# Fitting a helical minibinder to a DUF2190 protein

How does a helix grip a surface with so few large side chains to hold? This site on a DUF2190 family protein from Pseudomonadaceae is rich in serine, threonine and alanine, spread over loops and strands. A binder must satisfy the hydroxyl groups it covers while finding enough nonpolar surface to pack against.

Target sequence: MKTFIQNGDVITVPAPAGGTVSGKLYKVGAIVGVAATSEAAGDPVALKTTGVFELTKTSAQAWAVGDLAYMNPASGILSNASATGLVLVGAVTEVAANPSAVGRVRLNGVSAPAAAS

Starting binder, 74 residues: MYEKYVEYIREKAGPEKAKELKEIAEEALKEGSPEKFRKGAARLIASAGFKSLLDQMKADELMIEVLEEMKKLQ

Modelled complex:
């Protein structure tokens, strides 16, 4: 099959500015995924773009199953509410208390701009 | 280590919250307990009444930076 290349669950990209830390969420262009390894900026890194991950959330916010998950691309921190500059990256799969440090998100693999406020 | 975070909290949540944060950080360092810092800071952020989500998310970012530095001391 000439048009099939790979299944796409893991995408190798150049590591973003600042490099990667294994297990953290990154956005490279529209691609969003969890870095499999720690790499220097510009070096190849595998992003796991599908699956449910336990990721850092804004602490003072309760999450419900089915909430949309938005990422601050600069920090990787997630919110269930949109704001300017955040990007949609997936949906919440488990309740998280207010406050709490982490939440569980099923990733879309491709980000979309958050709605304007 | 935590002065940038204290100054941010002073700017966004006022001098009383900044003083509370400094006390939380000092106690956590005395005890060698990054977990005590994390719990205290999270409660402070929840009570701070930030005007915007982005301000709150920046406070979380700075908290994580301090927490990571505290863990290196162990």
């Amino acid at each position: 099959m000439k048009t099939f290349i790979q299944n796409g669950d893991v995408i190798t990209v150049p590591a973003p500015a600042g490099g990667t830390v294994s297990g953290k969420l990154y956005k490279v262009g529209a691609i969003v995924g969890v870095a499999a390894t720690s790499e220097a900026a510009g070096d190849p890194v595998a992003l796991k773009t599908t699956g449910v991950f336990e990721l850092t959330k804004t602490s003072a916010q309760a999450w419900a199953v089915g909430d949309l998950a938005y990422m601050n691309p600069a920090s990787g921190i997630l919110s269930n509410a949109s704001a300017t500059g955040l990007v949609l990256v997936g949906a919440v799969t488990e309740v998280a208390a207010n406050p709490s440090a982490v939440g569980r998100v099923r990733l879309n693999g491709v980000s979309a701009p958050a709605a304007a406020s | 280590m935590y002065e940038k975070y204290v100054e941010y909290i002073r700017e966004k949540a006022g001098p009383e919250k900044a003083k509370e944060l400094k006390e939380i950080a000092e106690e956590a360092l005395k005890e060698g307990s990054p977990e005590k810092f994390r719990k205290g800071a999270a409660r402070l952020i929840a009570s701070a009444g930030f005007k915007s989500l982005l301000d709150q998310m920046k406070a979380d970012e700075l908290m994580i930076e301090v927490l990571e530095e505290m863990k290196k001391l162990q």

All structures and outcomes here are computed, not measured. Each step is compared with the baseline, the best design so far. Mutations are always in the binder, whose starting contacts come mainly from helix 4.

## 1. Q56→L/E68→K

Q56 hydrogen-bonds to target T58 and the backbone of target A60, while E68 has no steady contact. The pair is predicted to destabilize the complex.

Leucine packs on both target residues but cannot hydrogen-bond, and binder D60 also loses its bond to target T58. Those losses probably outweigh a new contact between binder A42 and target P99, although K68, still without a partner, may contribute.

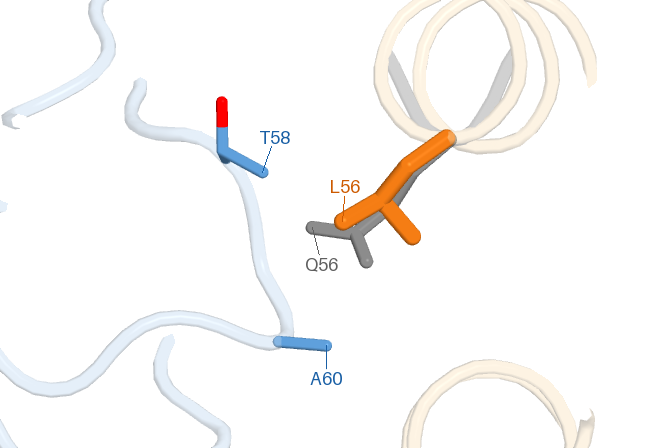
Q56→L beside target T58 and A60, with the old side chain gray, the new one orange and target residues blue. In every panel, a dashed line is a polar contact in that particular model; some don't hold up in repeat predictions, and the text doesn't count them.

## 2. E61→N

E61 rests against target S75. With asparagine here, predicted binding is reduced. N61 keeps that contact and adds target I77, so the contacts do not explain the decline.

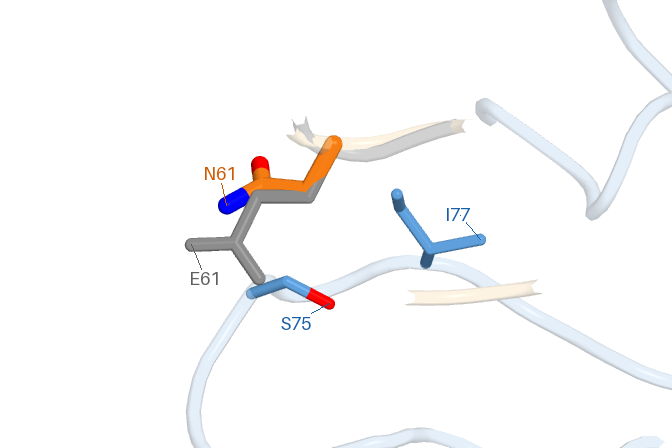
E61→N with target S75 and I77.

## 3. L53→F/D60→P

L53 packs against target S79 and A81, and D60 hydrogen-bonds to target T58 and S59, including the latter's backbone. The predicted effect is strongly negative, and no reliable binding arrangement emerges.

Proline removes the carboxylate and tends to disrupt helices, while phenylalanine may be too bulky. Either could be responsible.

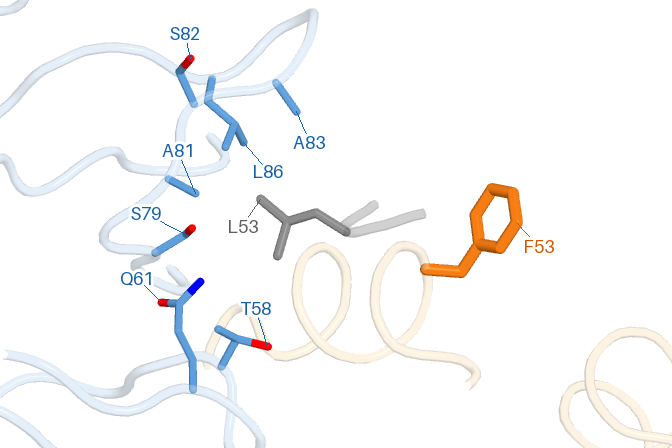
L53→F overlaid on the baseline pose, near target S79 and A81.

## 4. A46→G/L53→K

A46, on helix 3, grazes target A60 and N98, while L53 lies on target S79 and A81. This variant is far inferior by the score and cannot be placed confidently.

Glycine may loosen the helix, and lysine brings charge to a spot that leucine had covered with hydrocarbon.

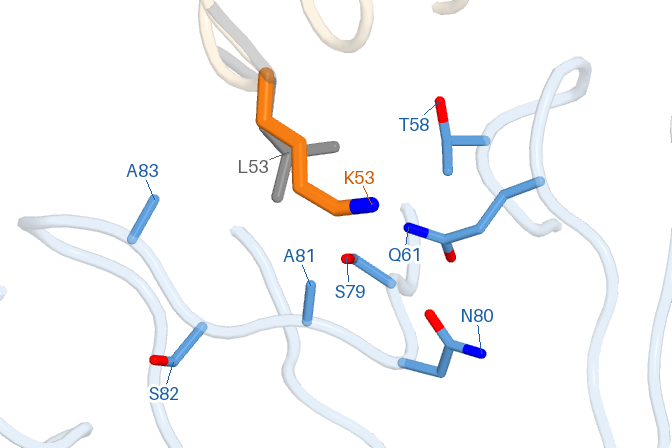
L53→K overlaid on the baseline pose, near target S79 and A81.

## 5. L53→S/Q56→M

These mutations replace the leucine on target S79 and A81 and the glutamine bonded to target T58 and A60. Predicted binding is sharply reduced, with no dependable pose.

Serine offers little packing surface and methionine lacks glutamine's amide, so two kinds of contact probably suffer together.

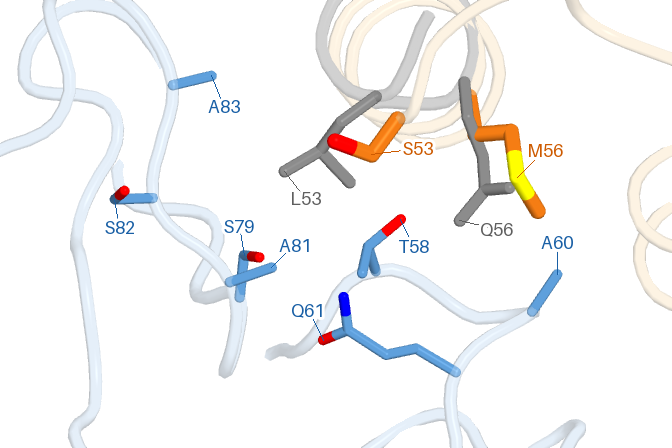
L53→S/Q56→M overlaid on the baseline pose, near target T58, A60, S79 and A81.

## 6. L53→G/D60→H

L53 gives up its side chain beside target S79 and A81, and a ring replaces the aspartate bonded to target T58 and S59. The combination is predicted to be highly deleterious, leaving the binder's position uncertain.

Glycine would leave a gap, and histidine is unlikely to reproduce aspartate's bonding geometry.

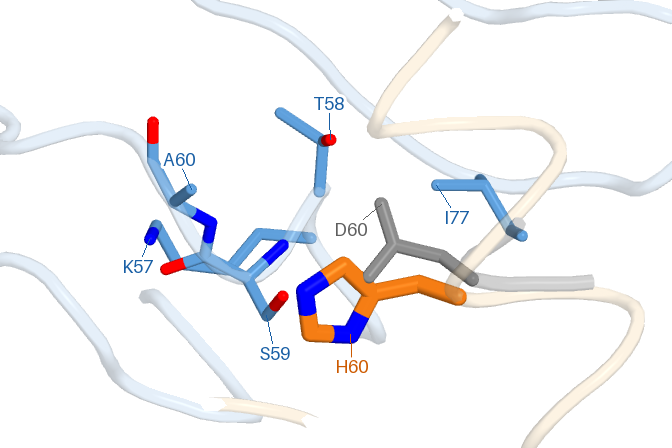
D60→H overlaid on the baseline pose, near target T58 and S59.

## 7. D60→L

Here only D60, the hydrogen-bond partner of target T58 and S59, changes. Leucine is predicted to destabilize the complex greatly, and no convincing pose remains.

It branches like aspartate but accepts no hydrogen bonds. This suggests that the target loop needs a compact acceptor for its hydroxyls and backbone NH.

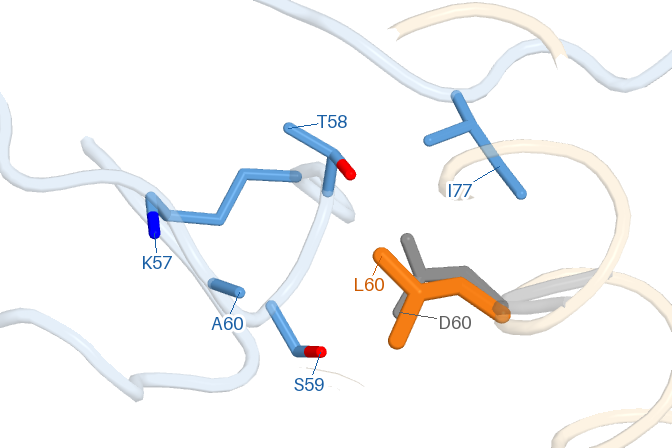
D60→L overlaid on the baseline pose, near target T58 and S59.

## 8. L53→K

Lysine now replaces the leucine on target S79 and A81 with no accompanying mutation. The predicted effect is severely negative, again without a trustworthy arrangement.

This mutation alone could therefore account for step 4. A long, charged side chain seems a poor substitute for compact nonpolar packing.

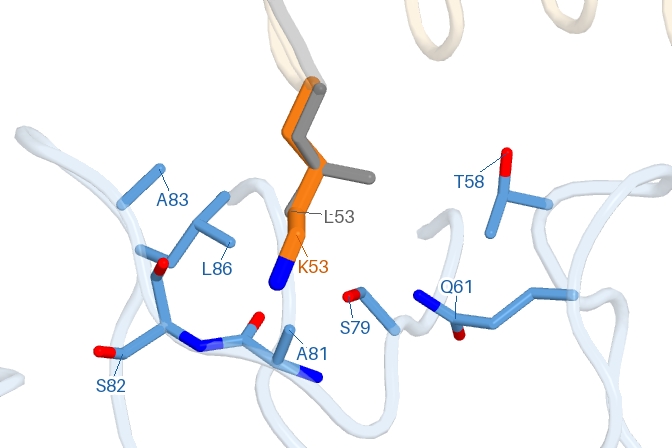
L53→K overlaid on the baseline pose, near target S79, A81 and A83.

## 9. D60→R/E61→D

D60 bonds to target T58 and S59, and neighboring E61 touches target S75. The variant is much inferior by the score, and its placement is unresolved.

Arginine puts a long donor where a short acceptor was, a likely mismatch, though shortening E61 may also matter.

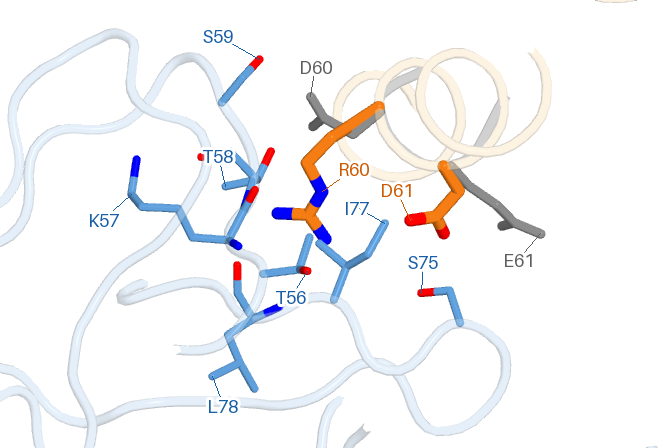
D60→R/E61→D overlaid on the baseline pose, near target T58, S59 and S75.

## 10. K39→E/A42→I

On helix 3, K39 has no lasting target contact and A42 only brushes target S59 and P99. The pair is predicted to be beneficial and becomes the baseline.

I42 packs against target S59, P99 and S100, plausibly filling space that alanine left open. E39 makes no steady contact, but an effect of the charge reversal cannot be excluded.

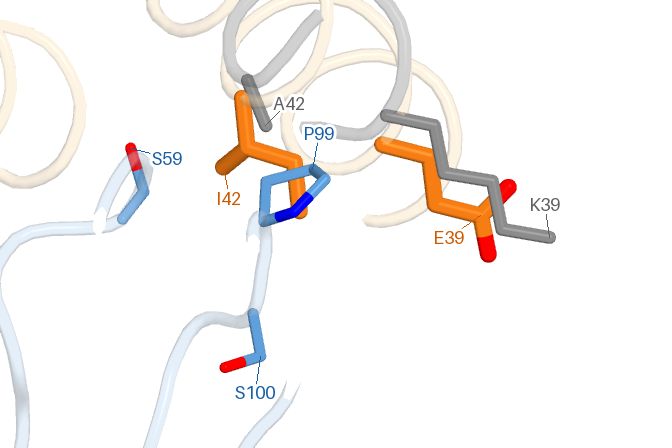
A42→I and K39→E, with target S59, P99 and S100.

## 11. L53→A/L54→R

In this baseline, L53 packs on target A81 and L54 on target A83. Predicted binding is greatly reduced.

A53 hardly reaches the target, and binder Q56 and D60 both lose their bonds to target T58. New hydrogen bonds, from R54 to the backbone of target T84 and from binder E61 to target N72 and S75, apparently cannot compensate.

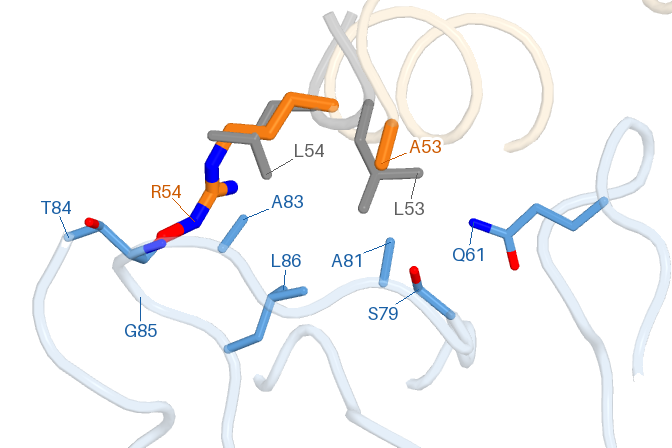
L53→A/L54→R with target A81, A83 and T84.

## 12. I45→L/L53→A

I45 lightly touches target S59 and A60, and L53 sits on target A81. Together the mutations are predicted to be strongly deleterious.

L45 stays as peripheral as isoleucine, while A53 makes only glancing contact. Binder Q56 and D60 again lose their bonds to target T58, which points toward the shared alanine without isolating it.

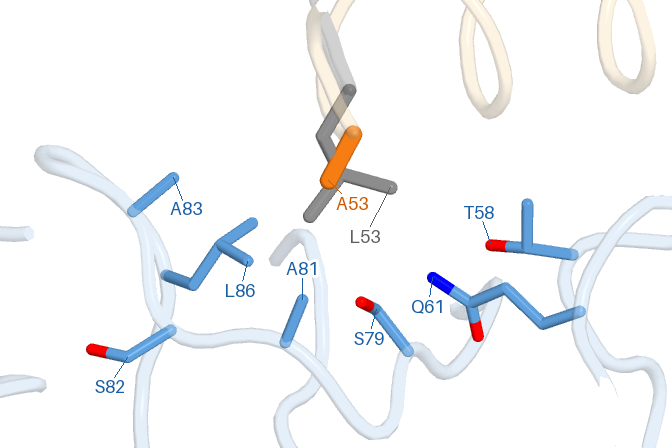
L53→A with target T58, S79 and A81.

## 13. L53→S

Serine alone replaces the leucine on target A81. The predicted effect is large and negative.

S53 just skims target T58, Q61 and A81. Binder Q56 loses its bonds to target T58 and A60, and binder D60 its bond to target T58. Leucine's fit thus appears to hold the helix where its polar neighbors can bond.

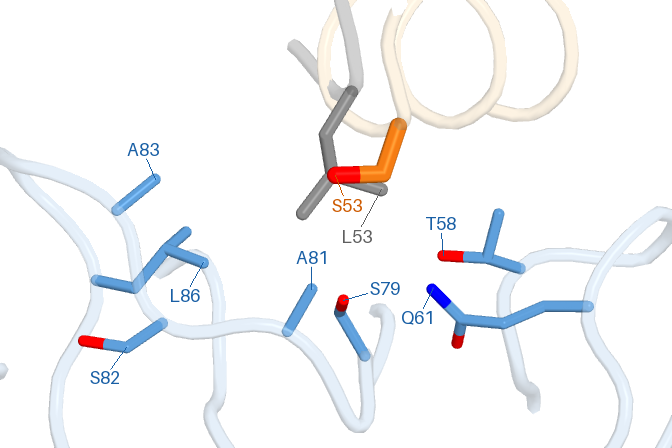
L53→S with target T58, Q61 and A81.

## 14. R38→Q

R38, on helix 3, packs against target A101. Predicted binding is improved with glutamine, and the mutation joins the baseline.

Q38 has only faint contact with that alanine, so added packing is not the explanation. Removing a bulky charge from the interface edge may help.

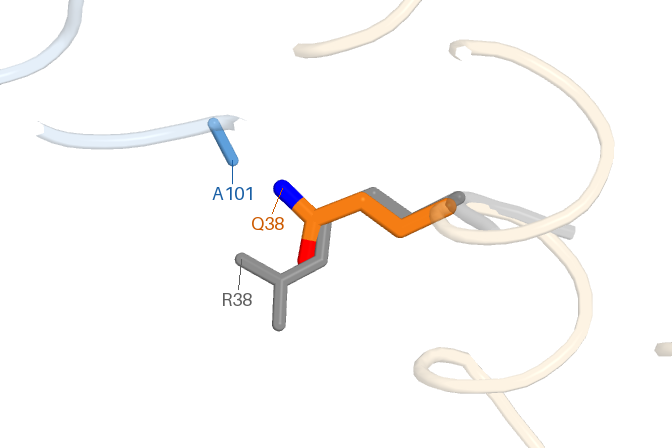
R38→Q beside target A101.

## 15. A46→H/I64→V

A46 now packs on target P99, and I64 on target I77. The pair is predicted to stabilize the complex and is carried forward.

H46 reaches both target A60 and P99, while V64 leaves target I77 and grazes target K24 and T56. Binder I42 trades target S100 for A101, and binder L53 regains target S79. Bridging two loops with histidine is a plausible benefit, but neither mutation is tested alone.

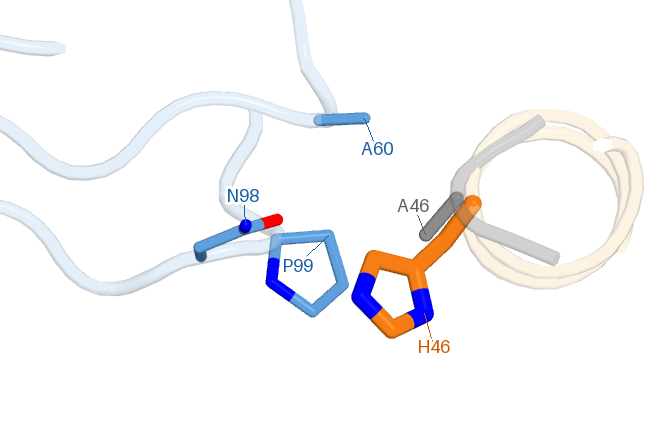
A46→H with target A60, N98 and P99.

## 16. H46→F/L53→Y

H46 spans target A60 and P99, and L53 covers target S79 and A81. The variant is far inferior by the score, with no credible pose.

Tyrosine may overfill the space that leucine fits, echoing step 3, though F46 could share the blame.

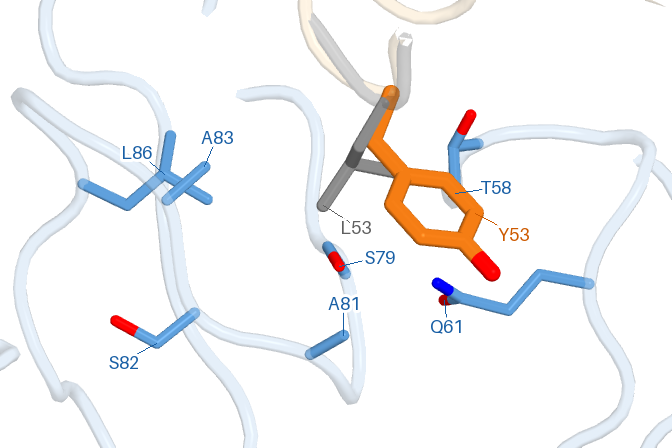
L53→Y overlaid on the baseline pose, near target S79 and A81.

## 17. I42→T/E61→Q

I42 contacts target S59, P99 and A101, while E61 lies against target S75. The mutations are predicted to destabilize the complex substantially.

T42 loses target A101, and Q61 keeps target S75. Less nonpolar packing may be responsible, but so may the lost charge at binder position 61, as step 2 hints.

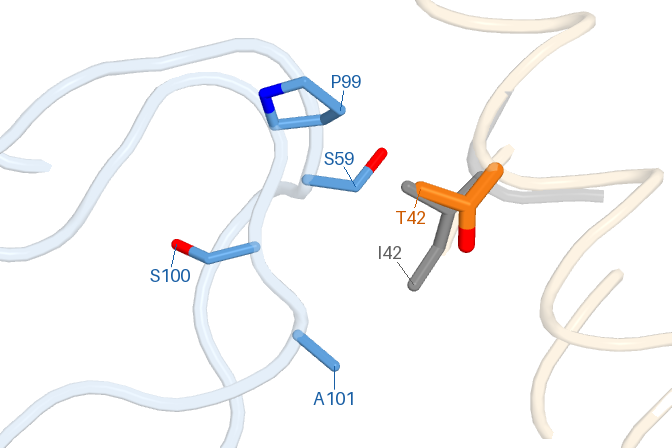
I42→T with target S59, P99, S100 and A101.

## What this target wants

The best design comes from step 15 and carries R38→Q/K39→E/A42→I/A46→H/I64→V. Its predicted interface is confident, and it is far superior to the start by the score.

Final binder: MYEKYVEYIREKAGPEKAKELKEIAEEALKEGSPEKFQEGAIRLIHSAGFKSLLDQMKADELMVEVLEEMKKLQ

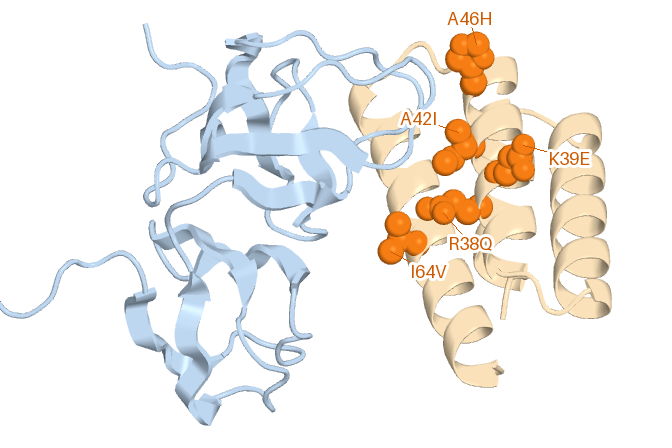
The final complex, with the target pale blue, the binder pale orange and mutated side chains as orange spheres.

On helix 4, the predictions favor leucine at 53 against target S79 and A81, with Q56 and D60 hydrogen-bonding to the target's T58–A60 loop. Binder L54 and M57 add nonpolar packing around target I77, A83 and L86. Glutamate is preferred at binder position 61, and binder E68 forms a salt bridge with target K24 in the final model.

On helix 3, the predictions favor glutamine over arginine at 38, and designs with I42 and H46 packed around target P99, although those two each arrived with another mutation.

They argue against shrinking, charging or enlarging binder L53, and against replacing the hydrogen-bonding groups of binder Q56 and D60, with the clearest evidence coming from single mutations at 53 and 60.